# Substitutions in a Minibinder Directed at SixA

The target was the phosphohistidine phosphatase SixA from Streptomycetaceae.

Target sequence: MSVDVPRNIVLLRHAKADWPQVADHERPLSERGRLEAPAAGEWLAKQGITPQLTLCSTATRTRETWKLAAPHLPRRPRTVYEERLYEAPPGLIIEIVNEVADEVRDLLVVGHNPGMQSVADVLAGEADGDARERLARGFPTGSVAVLRHTGSWKALEAGRAHLTHFWSPHE

Starting minibinder sequence: MTREERLLLEYKEEKEALYDKYDGKIEQAGVELRKKYTDPGGYAKGVRKARAFYEKQFRKEEKVLEDKYRELLGL

Modelled complex:
């Protein structure tokens, strides 16, 4: 396999959650969050970003976000629900990404903050436009960061990716 | 807009603000815990404790808000 093949890492923070009388892991999306989630899928489609694999946290809010976003993509990716992404610190998230098979060119991770913001910040060596400034201001619910990495998933580490996009349904 | 409709809208807005407040506190606790713990286990345990603490506070404020609007709506 060529090690110089570009790969995209797409980081999606789940949409706004509600908090009825359930455990945190089972919190559903709020009404507002259900409106946010499709917009992320629509935006990805507009950018021509078509994930081949989605790693989605097992939390209800991440599952619901992905279920609402995915129909807006031209092709549904294979989805793996990954318990380790729930409450994962950025180092663990990067380790999980390092396990991905190199045949995957476009990877989507659906997860939680501060992990999503921290992973984007740690991986970004360079950034396009004002994406780094926008990322530094925050990573609101339903927001997306896109990073490009040239090399194997196993070789991905701090500073090795290029932050190409930051998008938020709130801006 | 009727009085009842206005009150229900105000309740919804206040409840959303309360969610945002406590989600923000939990998120900030996670940021601080990342600075403190380099290992995944210590971080995860700290996040669970912070979440439990703020969930308890959220439920107290949630009840106060619910009681306020129940009284205003005559329920």
């Amino acid at each position: 396999m060529s090690v110089d093949v570009p790969r995209n890492i797409v980081l999606l923070r789940h949409a706004k959650a509600d908090w009825p009388q359930v455990a945190d892991h089972e919190r559903p999306l709020s009404e507002r969050g259900r409106l946010e989630a499709p917009a992320a899928g629509e935006w990805l489609a507009k950018q021509g970003i078509t994930p081949q694999l989605t790693l989605c946290s097992t939390a209800t809010r991440t599952r619901e976000t992905w279920k609402l976003a995915a129909p807006h993509l031209p092709r549904r990716p294979r989805t793996v629900y990954e318990e380790r992404l729930y409450e994962a610190p950025p180092g663990l998230i990067i380790e999980i990404v390092n396990e991905v098979a190199d045949e995957v060119r476009d990877l989507l991770v659906v997860g939680h903050n501060p992990g999503m913001q921290s992973v984007a910040d740690v991986l970004a060596g360079e950034a396009d436009g004002d994406a780094r400034e926008r990322l530094a201001r925050g990573f609101p619910t339903g927001s997306v960061a896109v990073l490009r990495h040239t090399g194997s998933w196993k070789a991905l580490e701090a500073g090795r990716a290029h932050l190409t996009h930051f998008w938020s349904p709130h801006e | 807009m009727t009085r009842e409709e206005r009150l229900l809208l105000e309740y919804k807005e206040e409840k959303e603000a309360l969610y945002d407040k406590y989600d923000g506190k939990i998120e900030q606790a996670g940021v601080e815990l990342r600075k403190k713990y380099t290992d995944p286990g210590g971080y995860a345990k700290g996040v669970r404790k912070a979440r439990a603490f703020y969930e308890k506070q959220f439920r107290k404020e949630e009840k106060v808000l619910e009681d306020k609007y129940r009284e205003l709506l005559g329920l």

All structures and changes in binding described here were computed rather than measured.

## The second helix and target Trp19

The first mutant changed glutamate 55 to glutamine in the binder's second helix and was predicted to be a worse binder than the starting design, which remained the incumbent. Binder Glu55 had packed against target Trp19, whereas the mutant could not be placed reliably on the target. Because glutamine is similar in size but neutral, the charge may have mattered.

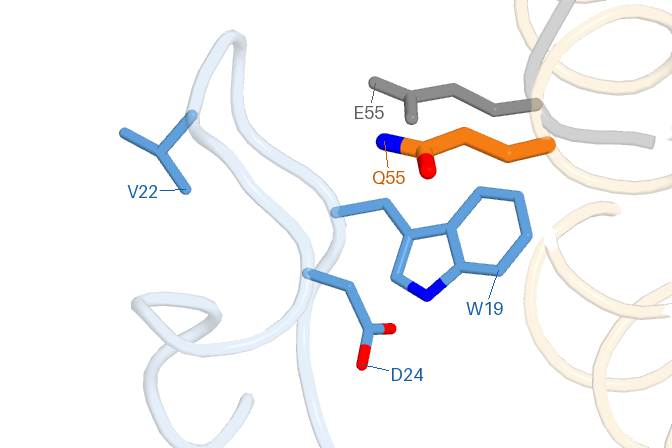
Glutamate 55 to glutamine, with the old side chain in gray, the new in orange, and target Trp19, Val22 and Asp24 in blue. Throughout, dashed lines are the polar contacts of just the one model drawn; the discussion ignores those that don't recur across predictions.

With the incumbent as the baseline, changing phenylalanine 58 to tyrosine and glutamate 62 to aspartate greatly lowered predicted affinity. On the binder's second helix, Phe58 had lain against target Trp19, and Glu62 had hydrogen-bonded to target Gln21. No dependable complex emerged, and the effects of the added hydroxyl and the shortened acid could not be separated.

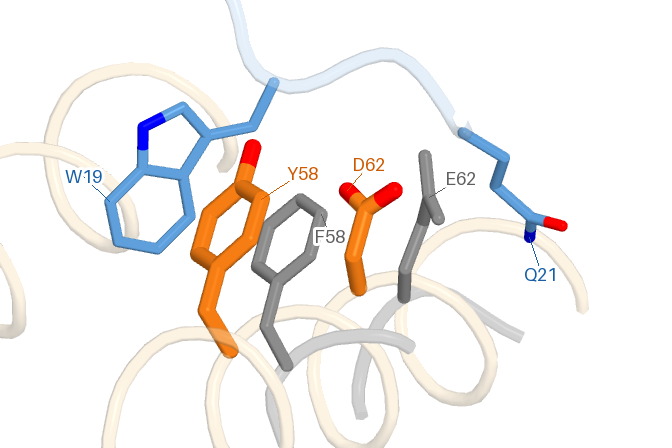
Phenylalanine 58 to tyrosine and glutamate 62 to aspartate, with target Trp19 and Gln21.

## The periphery and the first helix

The model suggested that lysine 36 to isoleucine in the first helix, with glutamate 71 to lysine in the second, greatly enhanced recognition of the target. This mutant became the incumbent. Neither position made a persistent target contact before or after. Elsewhere, binder Pro40 gained packing against target Pro89 and binder Arg51 against target Trp19, while binder Glu62 lost its hydrogen bond. An indirect effect on the helices was plausible, but the contacts did not establish a cause.

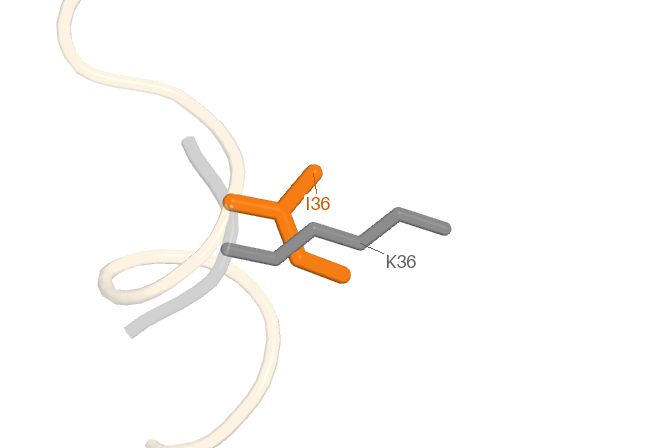
Lysine 36 to isoleucine, with no target residue near enough to show.

Changing glutamate 16 to tyrosine and tyrosine 19 to leucine, both in the first helix, appeared to improve modelled binding, and both substitutions were carried forward. Binder Glu16 had only grazed target Lys16 and Arg32, whereas Tyr16 packed against that arginine. Binder Leu19 preserved the packing with target Asp18 and Trp19 but gave up the hydrogen bond to Asp18, and binder Arg48 newly met target Glu87. The broad surface that a ring offers an arginine may have helped, although neither substitution was tested alone.

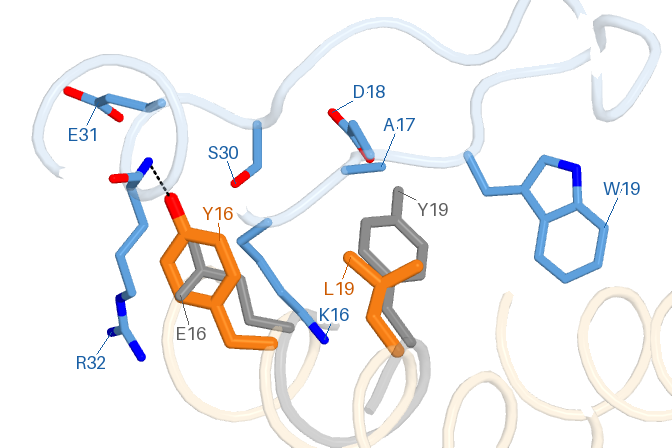
Glutamate 16 to tyrosine and tyrosine 19 to leucine, with target residues including Lys16, Asp18, Trp19 and Arg32.

## The target loop from Asp18 to Val22

The mutant combining glutamate 55 to lysine with arginine 59 to histidine was predicted to bind less well than the incumbent. Binder Lys55 still lay against target Trp19 and also reached Val22. One helical turn along, binder Arg59 had hydrogen-bonded to the backbone of target Trp19 and Pro20, but His59 only packed against the loop. Either histidine's shorter reach or the charge reversal could have outweighed gains elsewhere, which included a salt bridge from binder Lys15 to target Asp18.

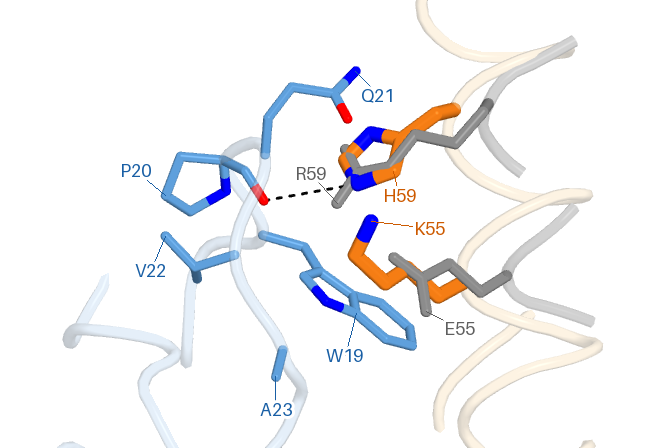
Glutamate 55 to lysine and arginine 59 to histidine, with the target segment from Trp19 to Ala23.

Relative to the incumbent, tyrosine 43 to phenylalanine together with arginine 59 to histidine sharply lowered computed affinity. Tyr43, early in the binder's second helix, had covered target Glu87, Ala88 and Pro89, while phenylalanine, lacking the hydroxyl, retained only Pro89. Binder His59 hydrogen-bonded to target Gln21 but again lacked the bonds to the loop backbone. The substitutions may therefore have loosened two separate attachments at once.

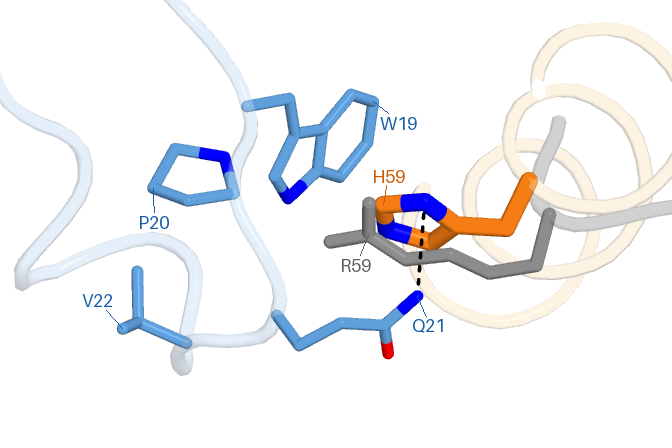
Arginine 59 to histidine, with target Trp19, Pro20, Gln21 and Val22.

The model suggested that leucine 19 to tyrosine with glutamate 55 to asparagine severely hindered recognition. Both binder positions had touched target Trp19, and the mutant had no trustworthy bound arrangement. Since Tyr19 had been accommodated in the starting design, suspicion fell more on the short, neutral Asn55, though its effect was not isolated.

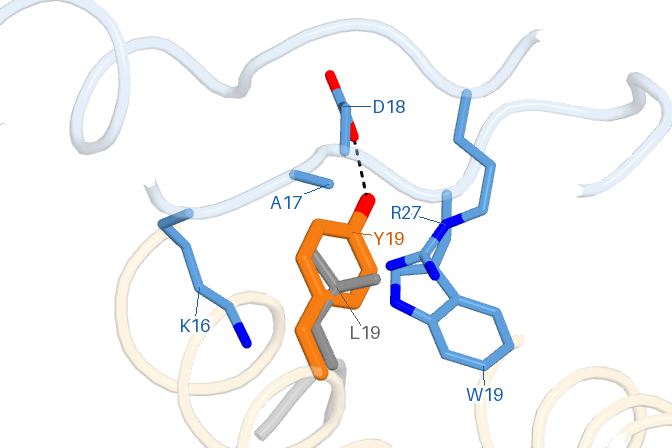
Leucine 19 to tyrosine, with target Lys16, Ala17, Asp18, Trp19 and Arg27.

Pairing leucine 19 to tyrosine with phenylalanine 58 to lysine appeared to impair predicted binding greatly. The binder sat differently on the target: neither position held target Trp19, Tyr19 merely brushed target Ala136, and Lys58 found no lasting partner. Placing a charged amine where a hydrophobic ring had met the tryptophan probably contributed.

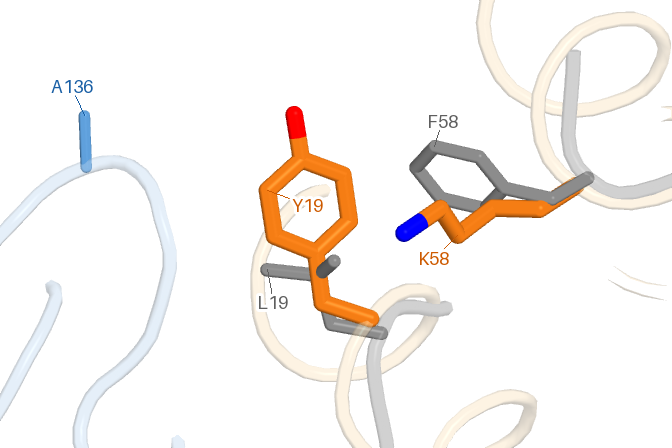
Leucine 19 to tyrosine and phenylalanine 58 to lysine, with the old binder superimposed on the new pose and target Ala136 shown.

The mutant carrying lysine 15 to asparagine and glutamate 55 to phenylalanine was expected to be a far worse binder than the incumbent. Lys15, in the binder's first helix, had made only marginal contact with target Asp18, while binder Glu55 had rested on target Trp19. An aromatic ring can in principle pack well with tryptophan, but no credible complex was obtained, leaving no new contacts to interpret.

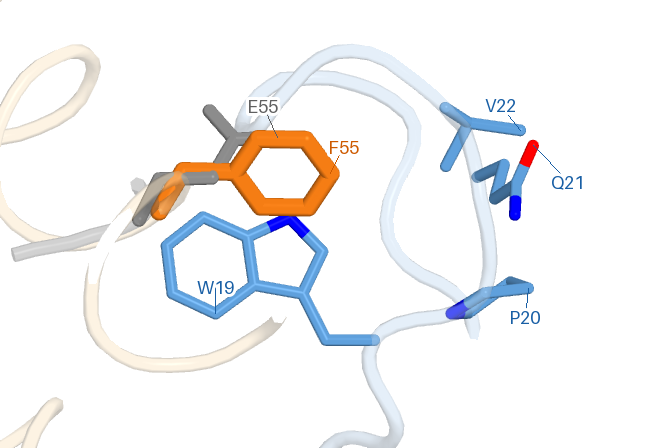
Glutamate 55 to phenylalanine, with target Trp19, Pro20, Gln21 and Val22.

## The target prolines and the second helix

Against the same baseline, arginine 34 to leucine raised predicted affinity, and this mutant became the incumbent. Late in the binder's first helix, Arg34 had hydrogen-bonded to target Ser118. Leucine exchanged that bond for packing against target Pro89, Pro90 and Pro114. As the only substitution, it accounted for the gain, presumably because the nonpolar proline rings suited a compact hydrocarbon better than a flexible, charged side chain.

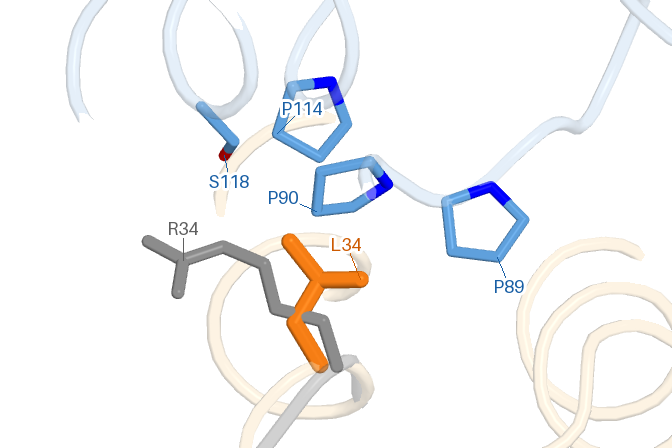
Arginine 34 to leucine, with target Pro89, Pro90, Pro114 and Ser118.

The model suggested that valine 64 to lysine had little effect on recognition, and the incumbent was retained. Neither side chain at this second-helix position engaged the target consistently, which probably explained the tolerance of an added charge.

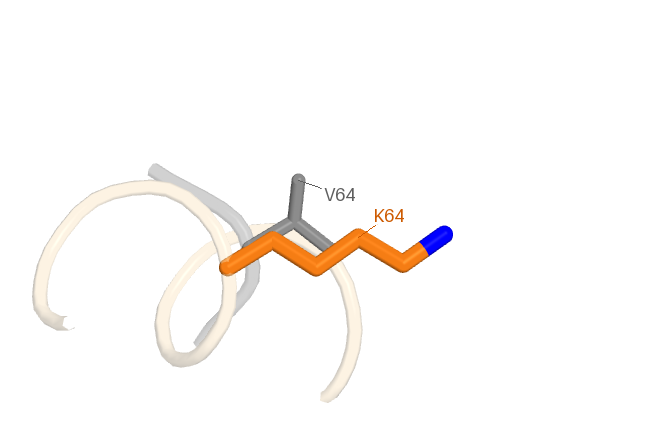
Valine 64 to lysine, with no target residue near enough to show.

Changing valine 31 to alanine and glutamate 55 to aspartate appeared to impair modelled binding. In the binder's first helix, Val31 had packed against target Pro114, which alanine scarcely reached. Binder Asp55 stayed against target Trp19, but binder Arg51 lost its packing there, and target Glu87 lost both its contact with binder Tyr43 and its salt bridge with binder Arg48. Either shortened side chain could have been responsible.

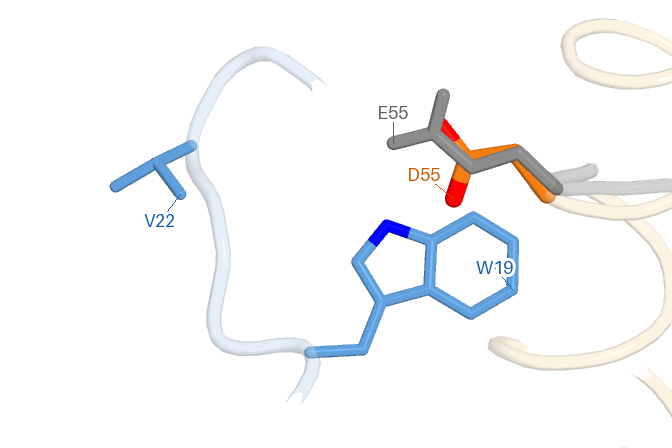
Glutamate 55 to aspartate, with target Trp19 and Val22.

The mutant with valine 31 to isoleucine and phenylalanine 58 to methionine was predicted to bind about as well as the incumbent and was not adopted. Binder Ile31 maintained the packing against target Pro114, as did binder Met58 against target Trp19. Both sites seemed to accept another sizeable nonpolar side chain, so an aromatic ring at position 58 was apparently not essential.

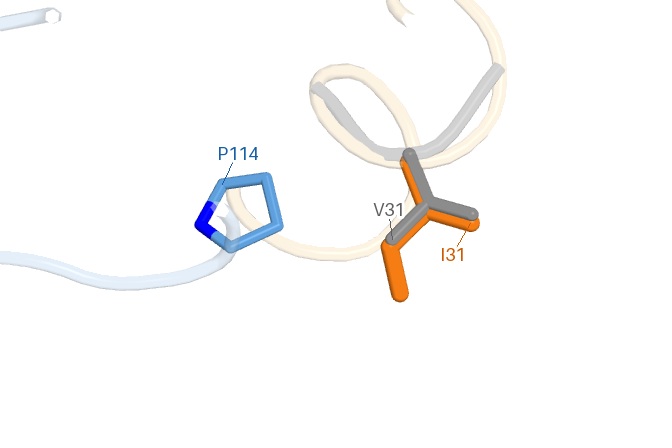
Valine 31 to isoleucine, with target Pro114.

## The surface around target Glu87

Compared with the incumbent, isoleucine 26 to tyrosine plus glutamate 55 to tryptophan greatly lowered computed affinity. Ile26, in the binder's first helix, had packed against target Trp19, whereas Tyr26 contacted and hydrogen-bonded to target Glu87, which lost its interactions with binder Tyr43 and Arg48. Binder Trp55 touched target Trp19, but binder Arg59 no longer packed there. The larger rings may have displaced their neighbors from useful contacts.

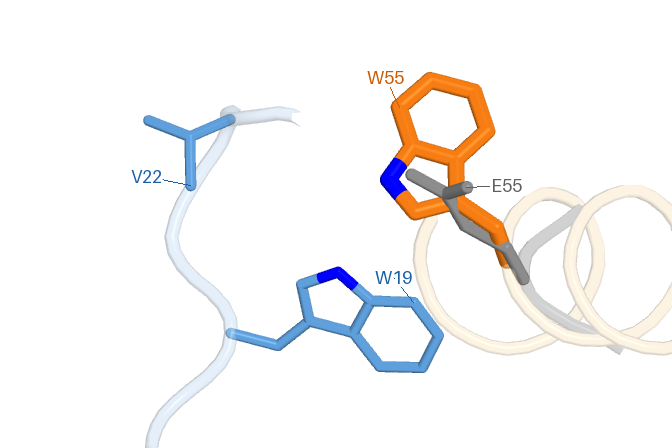
Glutamate 55 to tryptophan, with target Trp19 and Val22.

The model suggested that alanine 44 to arginine, in the second helix, left recognition essentially unchanged, so the incumbent stood. Binder Ala44 had only skimmed target Glu87, while Arg44 hydrogen-bonded to the backbone of target Arg84 and Tyr86. The loss of packing between binder Tyr43 and target Glu87, or the cost of ordering a long side chain, may have offset these bonds.

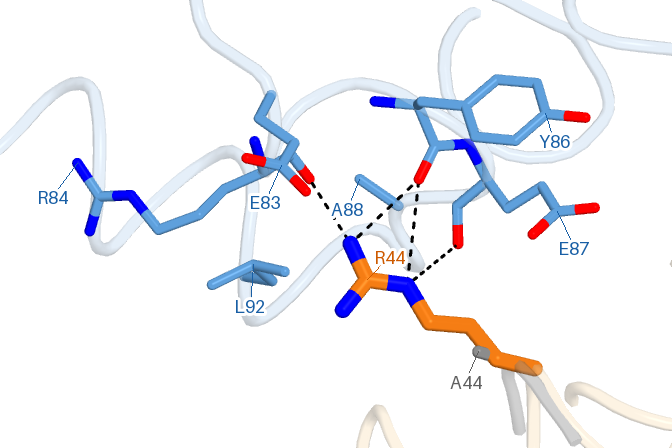
Alanine 44 to arginine, with target residues including Arg84, Tyr86 and Glu87.

## The interface as a whole

The best design carried glutamate 16 to tyrosine, tyrosine 19 to leucine, arginine 34 to leucine, lysine 36 to isoleucine and glutamate 71 to lysine. Its interface was modelled with confidence, and it was predicted to bind far better than the starting design.

Final sequence: MTREERLLLEYKEEKYALLDKYDGKIEQAGVELLKIYTDPGGYAKGVRKARAFYEKQFRKEEKVLEDKYRKLLGL

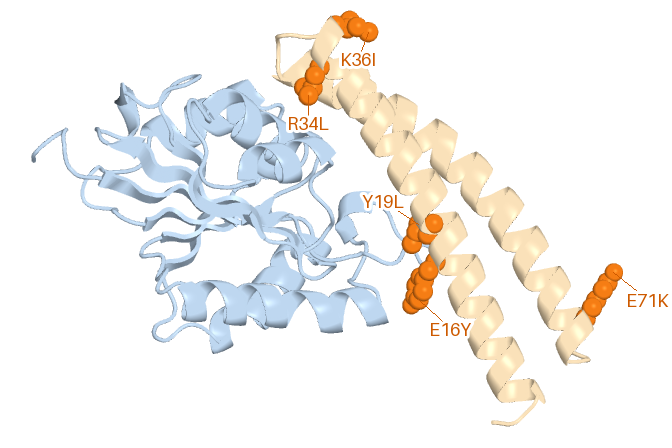
The final complex, with the target in pale blue, the binder in pale orange and the side chains that differ from the start as orange spheres.

The predictions favored a binder that surrounded target Trp19 with nonpolar side chains at positions 19, 26 and 58, supported by Glu55 and by Arg59 bonded to the loop backbone. They also favored covering the target prolines with binder Leu34, Pro40, Tyr43 and valine or isoleucine at position 31. Binder Tyr16, lying against target Ser30 and Arg32, was favored jointly with Leu19, as was the noncontacting pair Ile36 and Lys71.

Complementary charges completed the modelled interface. Binder Lys12, Asp20, Asp23 and Glu27 paired with target Glu31, Lys16, Arg27 and Arg13, respectively, while binder Arg48 and Arg51 engaged target Glu87, with Arg51 also reaching target Asp24. None of these binder positions was varied, so their individual importance remained untested.

The predictions disfavored every mutant that replaced binder Glu55, although only glutamine was tested alone. On the less certain evidence of paired substitutions, they also argued against histidine at binder position 59, tyrosine or lysine at 58, phenylalanine at 43, alanine at 31 and tyrosine at 26.